Engineer: The target is diphthamide biosynthesis protein 3 from Basidiomycota: MVAYYDEVEIEDMVFDDVKGVYHYPCPCGDRFEISKAQLANYEDVATCPSCSLIIRVVYDPLDFEDEDTGSTTENESEAEDTNLKKD

The starting binder is an antibody Fv: VH: QVQLQQSGPRLVRPSQTLSLTCAISGDSVTKKKAAWSWIRQSPSRGLEWLGRTKYHDVGFDDYAVSVKSRITVNPDTSRNQFTLQLNSVTPEDTALYYCARGGSGEAQSGIILDYWGQGTLVTVSS VL: QSALTQPASVSGSPGQSITISCTGTSSDIGSYDVVSWYQQHPDKAPKVLLYEVSKRASGVSSRFSGSKSGNTASLTISGLQAEDQADYHCSSFSSEEPLVFGGGTKLTVL

Computed backbone of the complex, before any changes:
């Protein structure tokens, strides 16, 4: 098993609107990255594009139900507000 | 300003559980960007990291491979302290035990040990 | 056994520079820029000097510097002083566990 460098809550990461990824500083000088799509797909490992370090991301998967935006609007089923989920 | 004060027994019998406590002043065991570690030191093995606990909603503990089956590190938020329990000790567990705070900076929780306790020499012997 | 290899002892005279090596493998120093150095005086807890290879901890003299090349990290102390006489420990992140230490180096100032 590969060791995690750290475990961080997603609220401690910074979202990059341009790339669509959450960032966290890496010792190598680059940043760990994880996308909203990855989080929506139950991936909780952020990786650094420049080195082999990984961190585990603590988050609530329900906040990322929709890999497009995590939005809860308009993708609702008609009948009863059964909830707004899509992949 | 941050101080770590250790307490616990200095003699433990083989097969028993070693329990140590690290009381924190000038900081909080619930600090999100810090991990709380135990390290031991012996002439034969030098410094040896044992494990860390990082407080957050889910809780996260990480232990050294050599002791993973016998160790627990727990925060105690009511007393602002954290503890080490090492089960089934043998004389090979005789060492000077330290607690430490890790990662007061932005990224290095549990990796950079910036404040250390005073050390507790624990002897495991009949 | 120590995961990282350090010389058992090193010596130098006041005013000189000395270097202490810390050698690991591709599973630790070779792959990660997560090396720290600790100074330990007799009967005291270790004190962090450097982290992330070359960054100095708060209050640490610029006489202490760090580098790495391949699987080997180095601590250099310039302008050696009597109070630098101590044990020095390296540590690194490892793919097997987040923190491994070297065996320690005793520095004697002659």
């Amino acid at each position: 098993m590969v060791a995690y460098y750290d475990e961080v809550e997603i609220e401690d990461m910074v979202f990059d609107d341009v790339k669509g990824v959450y960032h966290y500083p890496c010792p190598c000088g680059d940043r760990f990255e994880i996308s909203k799509a990855q989080l929506a797909n139950y991936e909780d490992v952020a990786t650094c594009p420049s080195c082999s370090l990984i961190i585990r991301v603590v988050y609530d998967p329900l906040d990322f139900e929709d890999e497009d935006t995590g939005s809860t609007t308009e993708n609702e089923s008609e009948a009863e507000d059964t909830n707004l989920k899509k992949d | 300003q941050v101080q770590l004060q250790q307490s616990g027994p200095r003699l433990v019998r083989p097969s028993q559980t070693l329990s140590l406590t690290c009381a924190i002043s000038g900081d909080s065991v619930t600090k999100k960007k810090a991990a709380w570690s135990w390290i031991r030191q012996s002439p034969s093995r030098g410094l040896e990291w044992l494990g860390r606990t990082k407080y957050h909603d889910v809780g996260f503990d990480d232990y050294a491979v050599s002791v993973k089956s016998r160790i627990t590190v727990n925060p105690d938020t009511s007393r602002n302290q954290f503890t080490l329990q090492l089960n089934s000790v043998t004389p090979e567990d005789t060492a000077l035990y330290y607690c430490a705070r890790g990662g007061s900076g932005e990224a290095q929780s549990g990796i950079i040990l910036d404040y250390w306790g005073q050390g507790t020499l624990v002897t495991v012997s009949s | 056994q120590s995961a990282l290899t350090q010389p058992a002892s090193v010596s130098g005279s006041p005013g000189q520079s000395i270097t202490i090596s810390c050698t690991g493998t591709s599973s630790d120093i070779g792959s990660y820029d997560v090396v720290s150095w600790y100074q330990q005086h007799p009967d005291k807890a270790p004190k962090v000097l450097l982290y992330e290879v070359s960054k100095r901890a708060s209050g640490v003299s610029s006489r202490f510097s760090g580098s790495k090349s391949g699987n080997t990290a180095s601590l250099t102390i310039s302008g050696l002083q009597a109070e630098d006489q101590a044990d020095y420990h390296c540590s690194s992140f490892s793919s097997e566990e987040p923190l491994v230490f070297g065996g320690g180096t005793k520095l004697t100032v002659l």

Where does it sit?

Analyst: Heavy-chain CDR-H1 and CDR-H2 face the target's acidic Asp6, Glu7 and Glu9, while CDR-H3 and the light chain gather around Ala3 to Tyr5, Pro27 and Leu53. Binder residues carry H: or L:, target residues have no prefix, and numbering is sequential along each chain. All structures and changes in binding are computed, not measured.

Engineer: What happens with H:H56E and H:F60R in CDR-H2?

Analyst: H:His56 hydrogen-bonds to Glu7 and rests on Val58; H:Phe60 lies against Glu7. Compared with the start, our first reference, the modelled interface deteriorates sharply. No reliable pose emerges. Glutamate may be repelled by this acidic strand, but either substitution could be responsible.

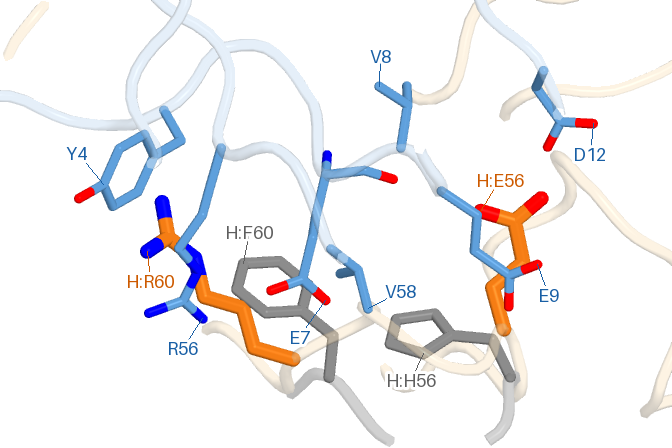
H:H56E and H:F60R on the earlier pose near Glu7 and Val58, with old side chains gray, new ones orange and target residues blue. The close-ups each come from a single predicted structure, whose polar contacts are dashed; the discussion ignores those that don't recur across predictions.

Engineer: And H:K54N with H:F60W?

Analyst: H:Lys54 salt-bridges Asp6 and bonds to the backbone of Glu7, the residue H:Phe60 touches. The pair is predicted to be very harmful. The pose is uncertain, with the lost positive charge a plausible cause.

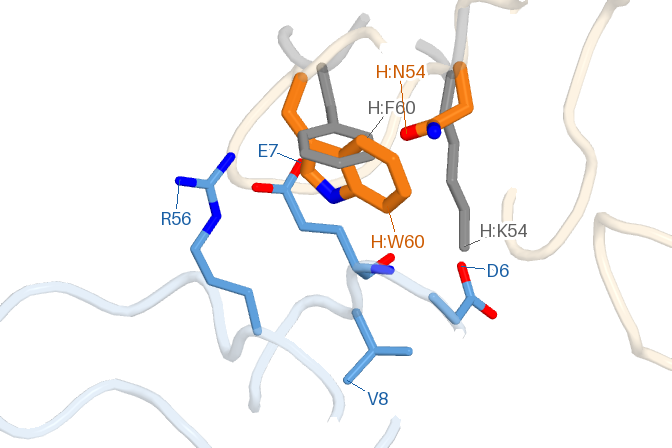
H:K54N and H:F60W on the earlier pose near Asp6 and Glu7.

Engineer: What about H:H56K with H:A107M?

Analyst: H:His56 contacts Glu7 and Val58, and the backbone of H:Ala107, in CDR-H3, bonds to Tyr5. The prediction is neutral. Lysine keeps Val58 and salt-bridges Glu9, while methionine finds no lasting partner, so gains may offset losses.

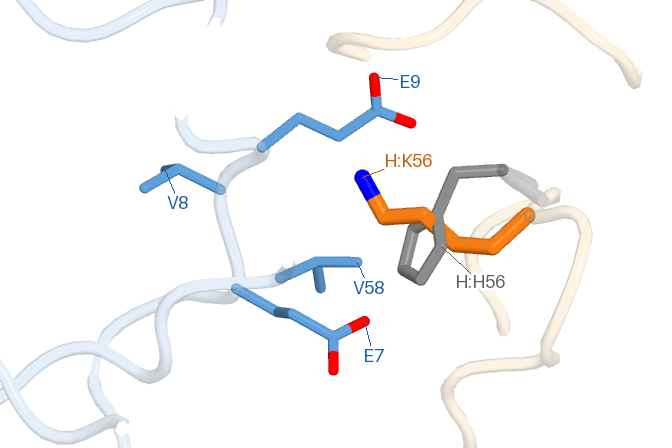
H:H56K beside Glu7, Glu9 and Val58.

Engineer: How do H:D57R and H:E106Q fare?

Analyst: H:Asp57 in CDR-H2 grazes Glu9; H:Glu106 in CDR-H3 has no stable contact. The modelled interface improves, and both substitutions enter the reference. Arginine salt-bridges Glu11 and leans on Val58, while glutamine stays free. Shedding two negative charges and adding a positive one probably suits this acidic surface.

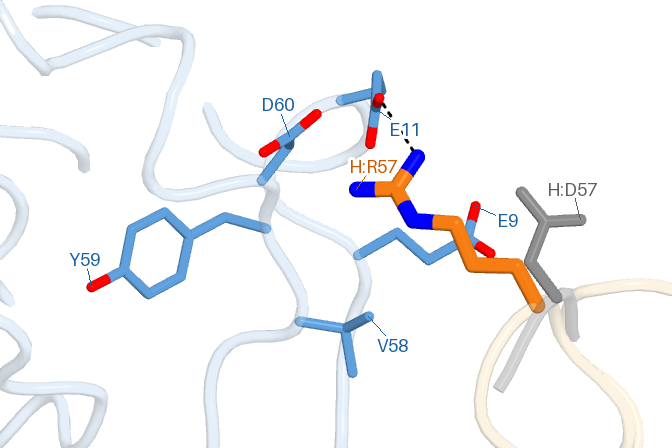
H:D57R beside Glu9, Glu11 and Val58.

Engineer: And H:K33H with H:A107W?

Analyst: H:Lys33 in CDR-H1 brushes Asp12, and H:Ala107 now skims Tyr24. The pair is predicted to be harmless, but is not kept. Histidine meets Asp12, tryptophan meets Pro25 and H:Ser109 bonds to Tyr5, without net benefit.

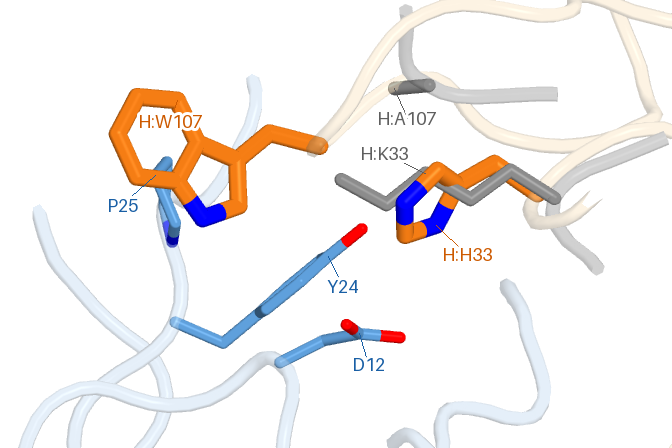
H:K33H and H:A107W with Asp12, Tyr24 and Pro25.

Engineer: What does L:S95L do?

Analyst: L:Ser95 in CDR-L3 shares a backbone-to-backbone hydrogen bond with Ala3. The variant is far inferior by the score, with no dependable pose. Leucine's bulk probably keeps the backbones apart.

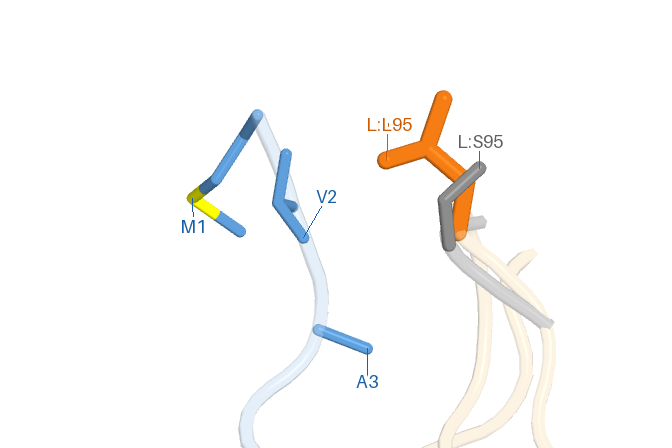
L:S95L on the earlier pose near Met1, Val2 and Ala3.

Engineer: What about H:A107W with L:Y32Q?

Analyst: H:Ala107 skims Tyr24, and L:Tyr32 in CDR-L1 covers Ser52 and Leu53. The modelled interface deteriorates. Tryptophan has no steady partner; glutamine bonds to Ser52 and touches Leu53. Since H:A107W was tolerated in another pairing, losing the tyrosine ring is the likelier cause.

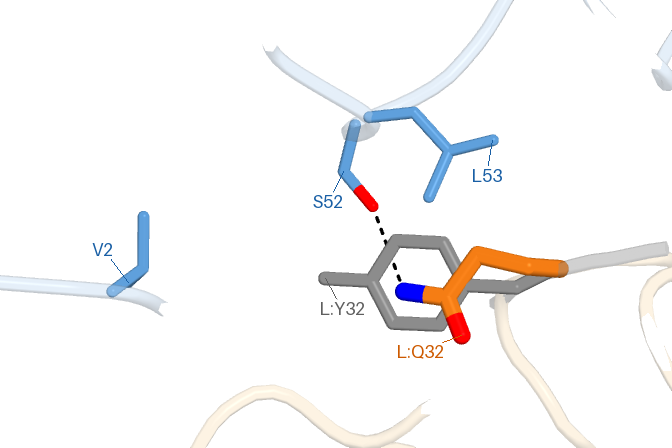
L:Y32Q beside Ser52 and Leu53.

Engineer: And H:F60H with L:S95W?

Analyst: The original residues contact Glu7 and Ala3, respectively. Replacing them is predicted to be deleterious. The binder docks differently, histidine bonding to Asp6 and the Glu7 backbone, tryptophan lying against Tyr24, Pro25 and Arg31. The large ring may not fit beside Ala3.

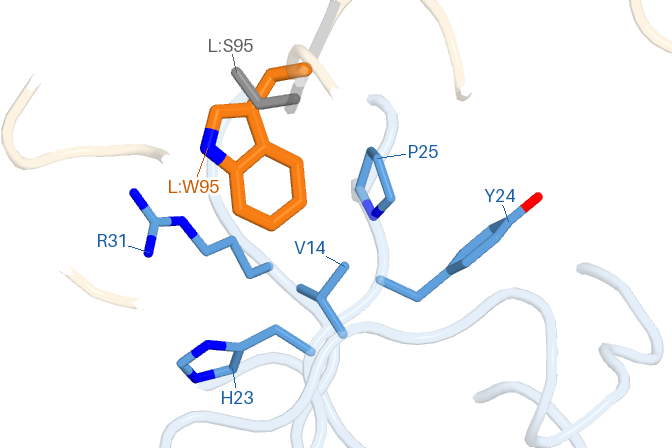
L:S95W near Tyr24, Pro25 and Arg31, with the old binder laid onto the new pose.

Engineer: How about H:F60R with L:Y32L?

Analyst: These remove the rings touching Glu7 and the Ser52–Leu53 patch. The result is inferior by the score. In a different pose, arginine contacts Tyr5 and Asp6, and leucine meets Val14, Asp16 and Arg31. One or both rings may help hold the original orientation.

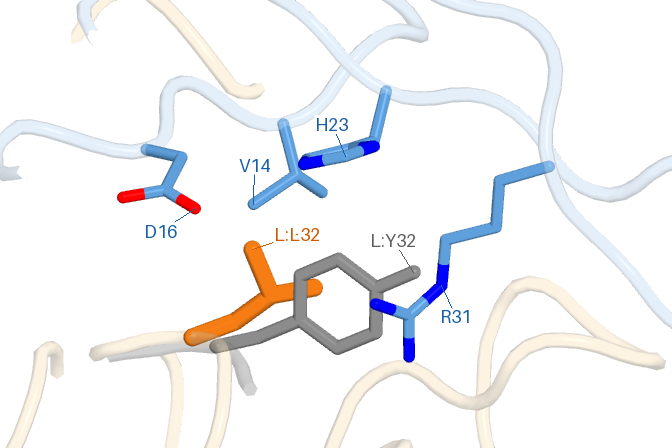
L:Y32L near Val14, Asp16 and Arg31, with the old binder laid onto the new pose.

Engineer: And H:F60L alone?

Analyst: H:Phe60 lies against Glu7, and the substitution is predicted to be harmful. The pose shifts, leaving leucine just brushing Met1. H:Lys33 gains a salt bridge to Asp12, but H:Lys54 loses its bridge to Asp6, and H:Arg52 its bonds to the Tyr4 and Tyr5 backbones. Hydrophobicity alone apparently cannot replace the flat ring.

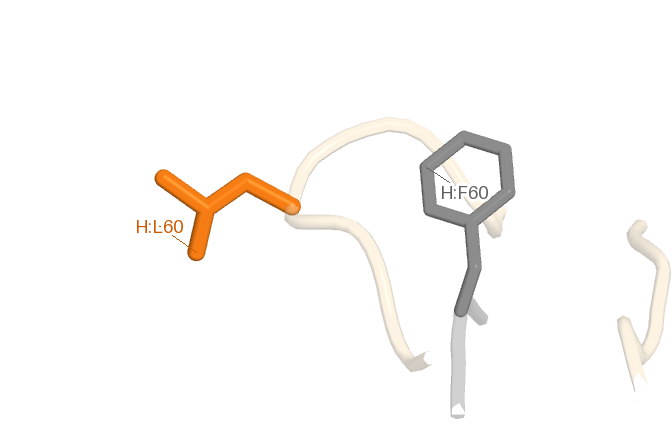
H:F60L, with the old binder laid onto the new pose and no target residue close enough to draw.

Engineer: What does H:K54D do?

Analyst: H:Lys54 holds Asp6 and the Glu7 backbone. The modelled interface deteriorates severely, and no pose is convincing. Reversing the charge probably turns attraction into repulsion.

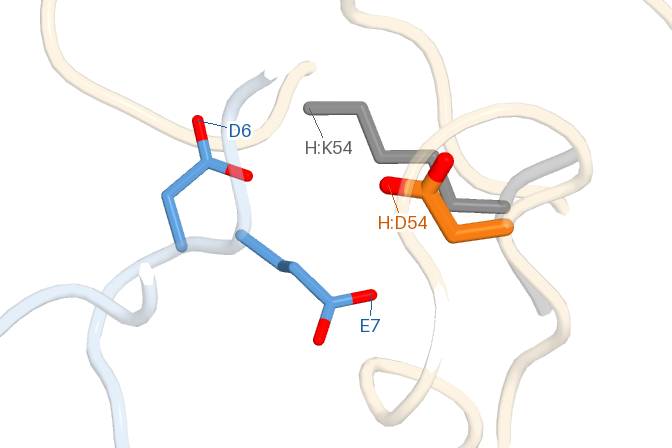
H:K54D on the earlier pose near Asp6 and Glu7.

Engineer: How does the trial of H:H56S with H:D114I go?

Analyst: H:His56 now bonds to Glu7 and touches Glu9; H:Asp114 in CDR-H3 has no regular partner. The pair is superior by the score and joins the reference. The pose shifts: serine keeps the Glu7 bond, isoleucine grazes Asn83 and Leu84, H:Gln106 reaches Pro25, and H:Arg57 loses its Glu11 bridge. A smaller residue or one less negative charge could help, but neither is isolated.

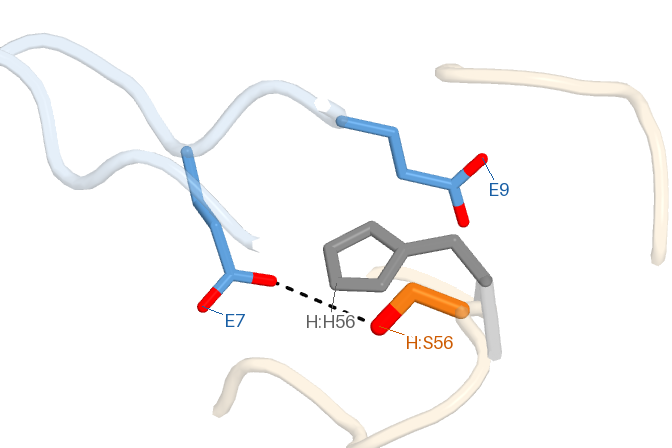
H:H56S near Glu7 and Glu9, with the old binder laid onto the new pose.

Engineer: And H:G59W?

Analyst: H:Gly59 in CDR-H2 lightly touches Glu7 and Arg56. Tryptophan is predicted to be beneficial and enters the reference, although it makes no persistent target contact. As the pose shifts, H:Lys54 bridges Glu7, H:Arg57 regains Glu11, H:Ser56 switches to Glu9, and H:Arg52 releases the Tyr4 and Tyr5 backbones. The effect seems indirect, perhaps through loop shape.

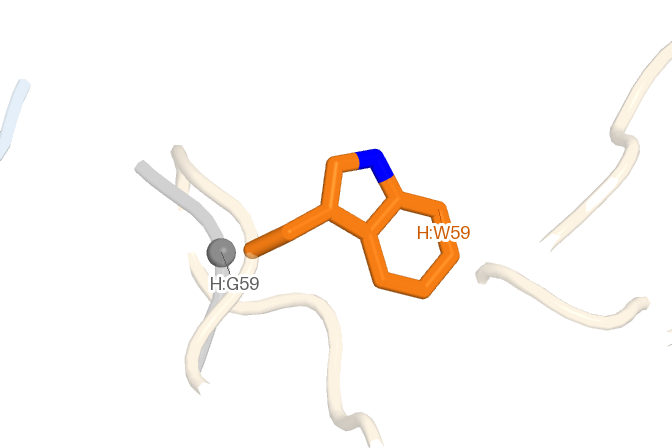
H:G59W, with no target residue close enough to draw.

Engineer: What about H:R57K with L:F93Y?

Analyst: H:Arg57 bridges Glu11 and contacts Glu9, Val58 and Tyr59; L:Phe93 in CDR-L3 nestles among Ala3, Tyr4, Tyr5 and Leu53. The modelled interface is about as good, so the reference stays. Lysine preserves the bridge and tyrosine bonds to the Ala3 backbone. Either positive residue seems to serve.

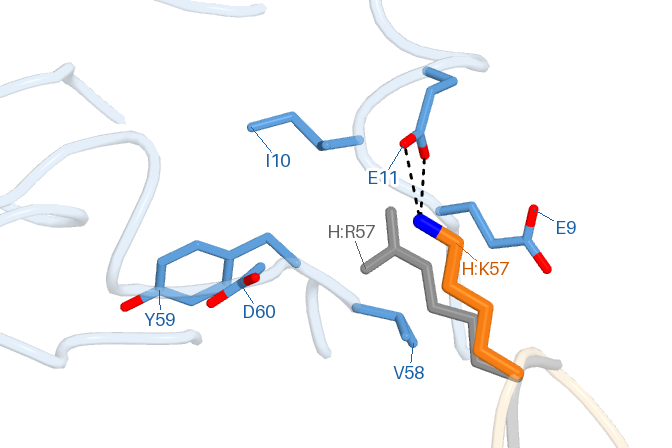
H:R57K beside Glu9, Glu11, Val58 and Tyr59.

Engineer: And L:F93Y by itself?

Analyst: Starting from those same four contacts, it is predicted to be neutral and is not kept. Tyrosine retains all four and adds the Ala3 bond, while L:Tyr32 loses Ser52. The new bond may merely repay the cost of burying a hydroxyl.

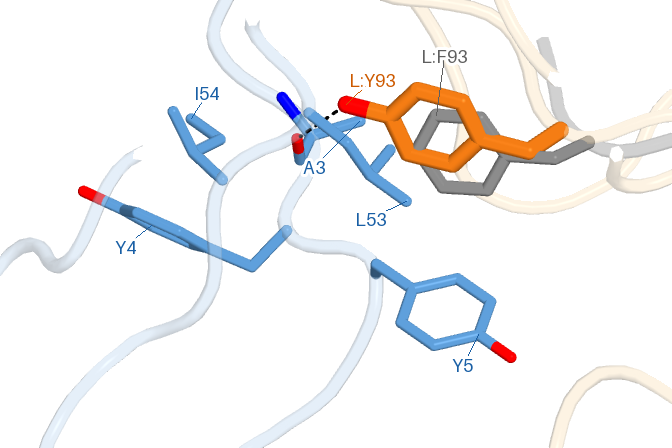
L:F93Y among Ala3, Tyr4, Tyr5 and Leu53.

Engineer: How do H:A107L and L:S95F fare?

Analyst: H:Ala107 now grazes Tyr5, and L:Ser95 pairs with Ala3. The prediction is strongly deleterious, with no trustworthy pose. Larger residues have been tolerated in place of H:Ala107, so crowding at L:Ser95 is the likelier explanation.

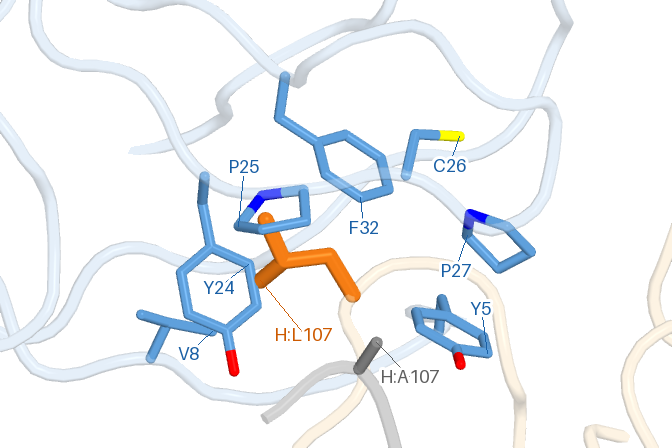
H:A107L on the earlier pose near Tyr5, Tyr24 and Pro25.

Engineer: And L:V34Y with L:P98R?

Analyst: L:Val34 in CDR-L1 sits against Tyr5 and Pro27; L:Pro98 in CDR-L3 brushes Ala3 and Tyr4. By the score, the variant is greatly inferior. In a shifted pose, tyrosine keeps only Pro27, arginine bonds to the Tyr4 and Tyr5 backbones, and H:Lys54 loses its Glu7 bridge. Added bulk may displace the target.

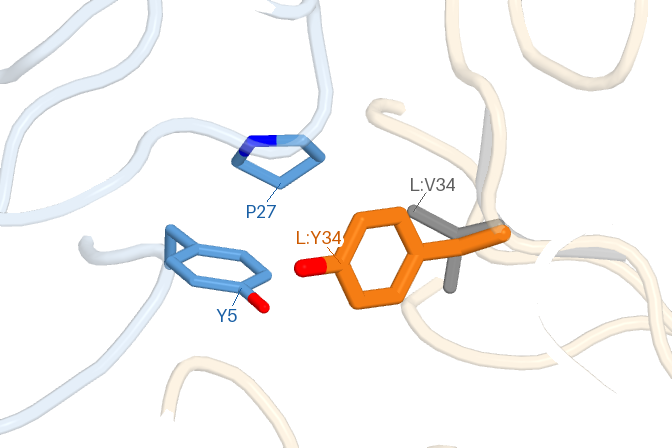
L:V34Y near Tyr5 and Pro27, with the old binder laid onto the new pose.

Engineer: What about H:R57W with H:S109N?

Analyst: H:Arg57 bridges Glu11, and H:Ser109 in CDR-H3 touches Tyr5 and Asp6. The modelled interface deteriorates. Tryptophan lies along Val58, Tyr59 and Asp60, and asparagine bonds to the Tyr5 backbone. These contacts probably cannot make up for losing both the Glu11 bridge and that between H:Lys54 and Glu7.

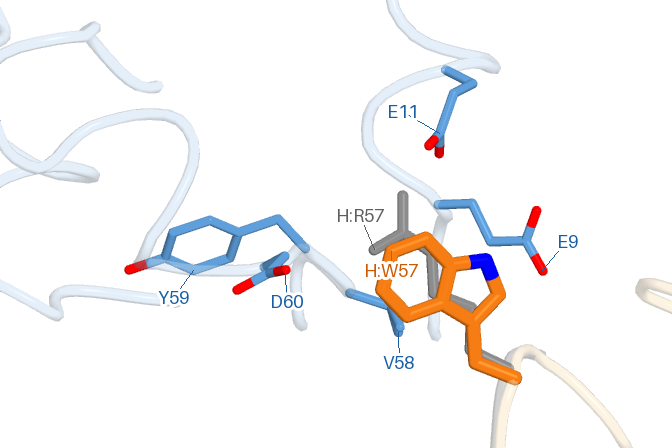
H:R57W near Glu11, Val58, Tyr59 and Asp60, with the old binder laid onto the new pose.

Engineer: Which design ranks highest overall?

Analyst: The one carrying H:H56S, H:D57R, H:G59W, H:E106Q and H:D114I: VH: QVQLQQSGPRLVRPSQTLSLTCAISGDSVTKKKAAWSWIRQSPSRGLEWLGRTKYSRVWFDDYAVSVKSRITVNPDTSRNQFTLQLNSVTPEDTALYYCARGGSGQAQSGIILIYWGQGTLVTVSS VL: QSALTQPASVSGSPGQSITISCTGTSSDIGSYDVVSWYQQHPDKAPKVLLYEVSKRASGVSSRFSGSKSGNTASLTISGLQAEDQADYHCSSFSSEEPLVFGGGTKLTVL

It is far superior to the start by the score, and its interface is predicted with moderate confidence.

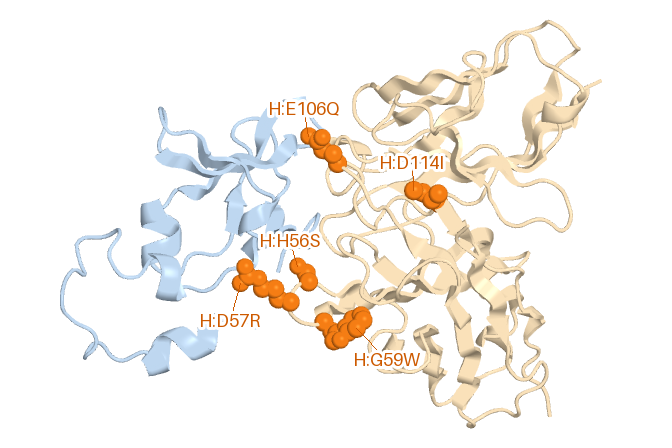
The final complex, with the target pale blue, the binder pale orange and side chains that differ from the start as orange spheres.

Engineer: What does this target want from a binder?

Analyst: The predictions favor positive side chains along its acidic stretch: H:Lys54 at Asp6 and Glu7, H:Arg57 or lysine at Glu11, and H:Lys32 at Asp12. Nearby they favor small, polar H:Ser56, the H:Phe60 ring against Glu7, Arg56 and Val58, and H:Trp59, apparently as indirect support.

On the light chain, they favor aromatic L:Tyr32 over Leu53, L:Phe93 or tyrosine against Ala3 to Tyr5, compact L:Val34 at Tyr5 and Pro27, and small L:Ser95 for backbone pairing with Ala3. Several of these preferences rest on paired substitutions or contacts alone. The predictions argue against acidic residues facing the acidic strand, replacing H:Phe60, and adding bulk at L:Ser95.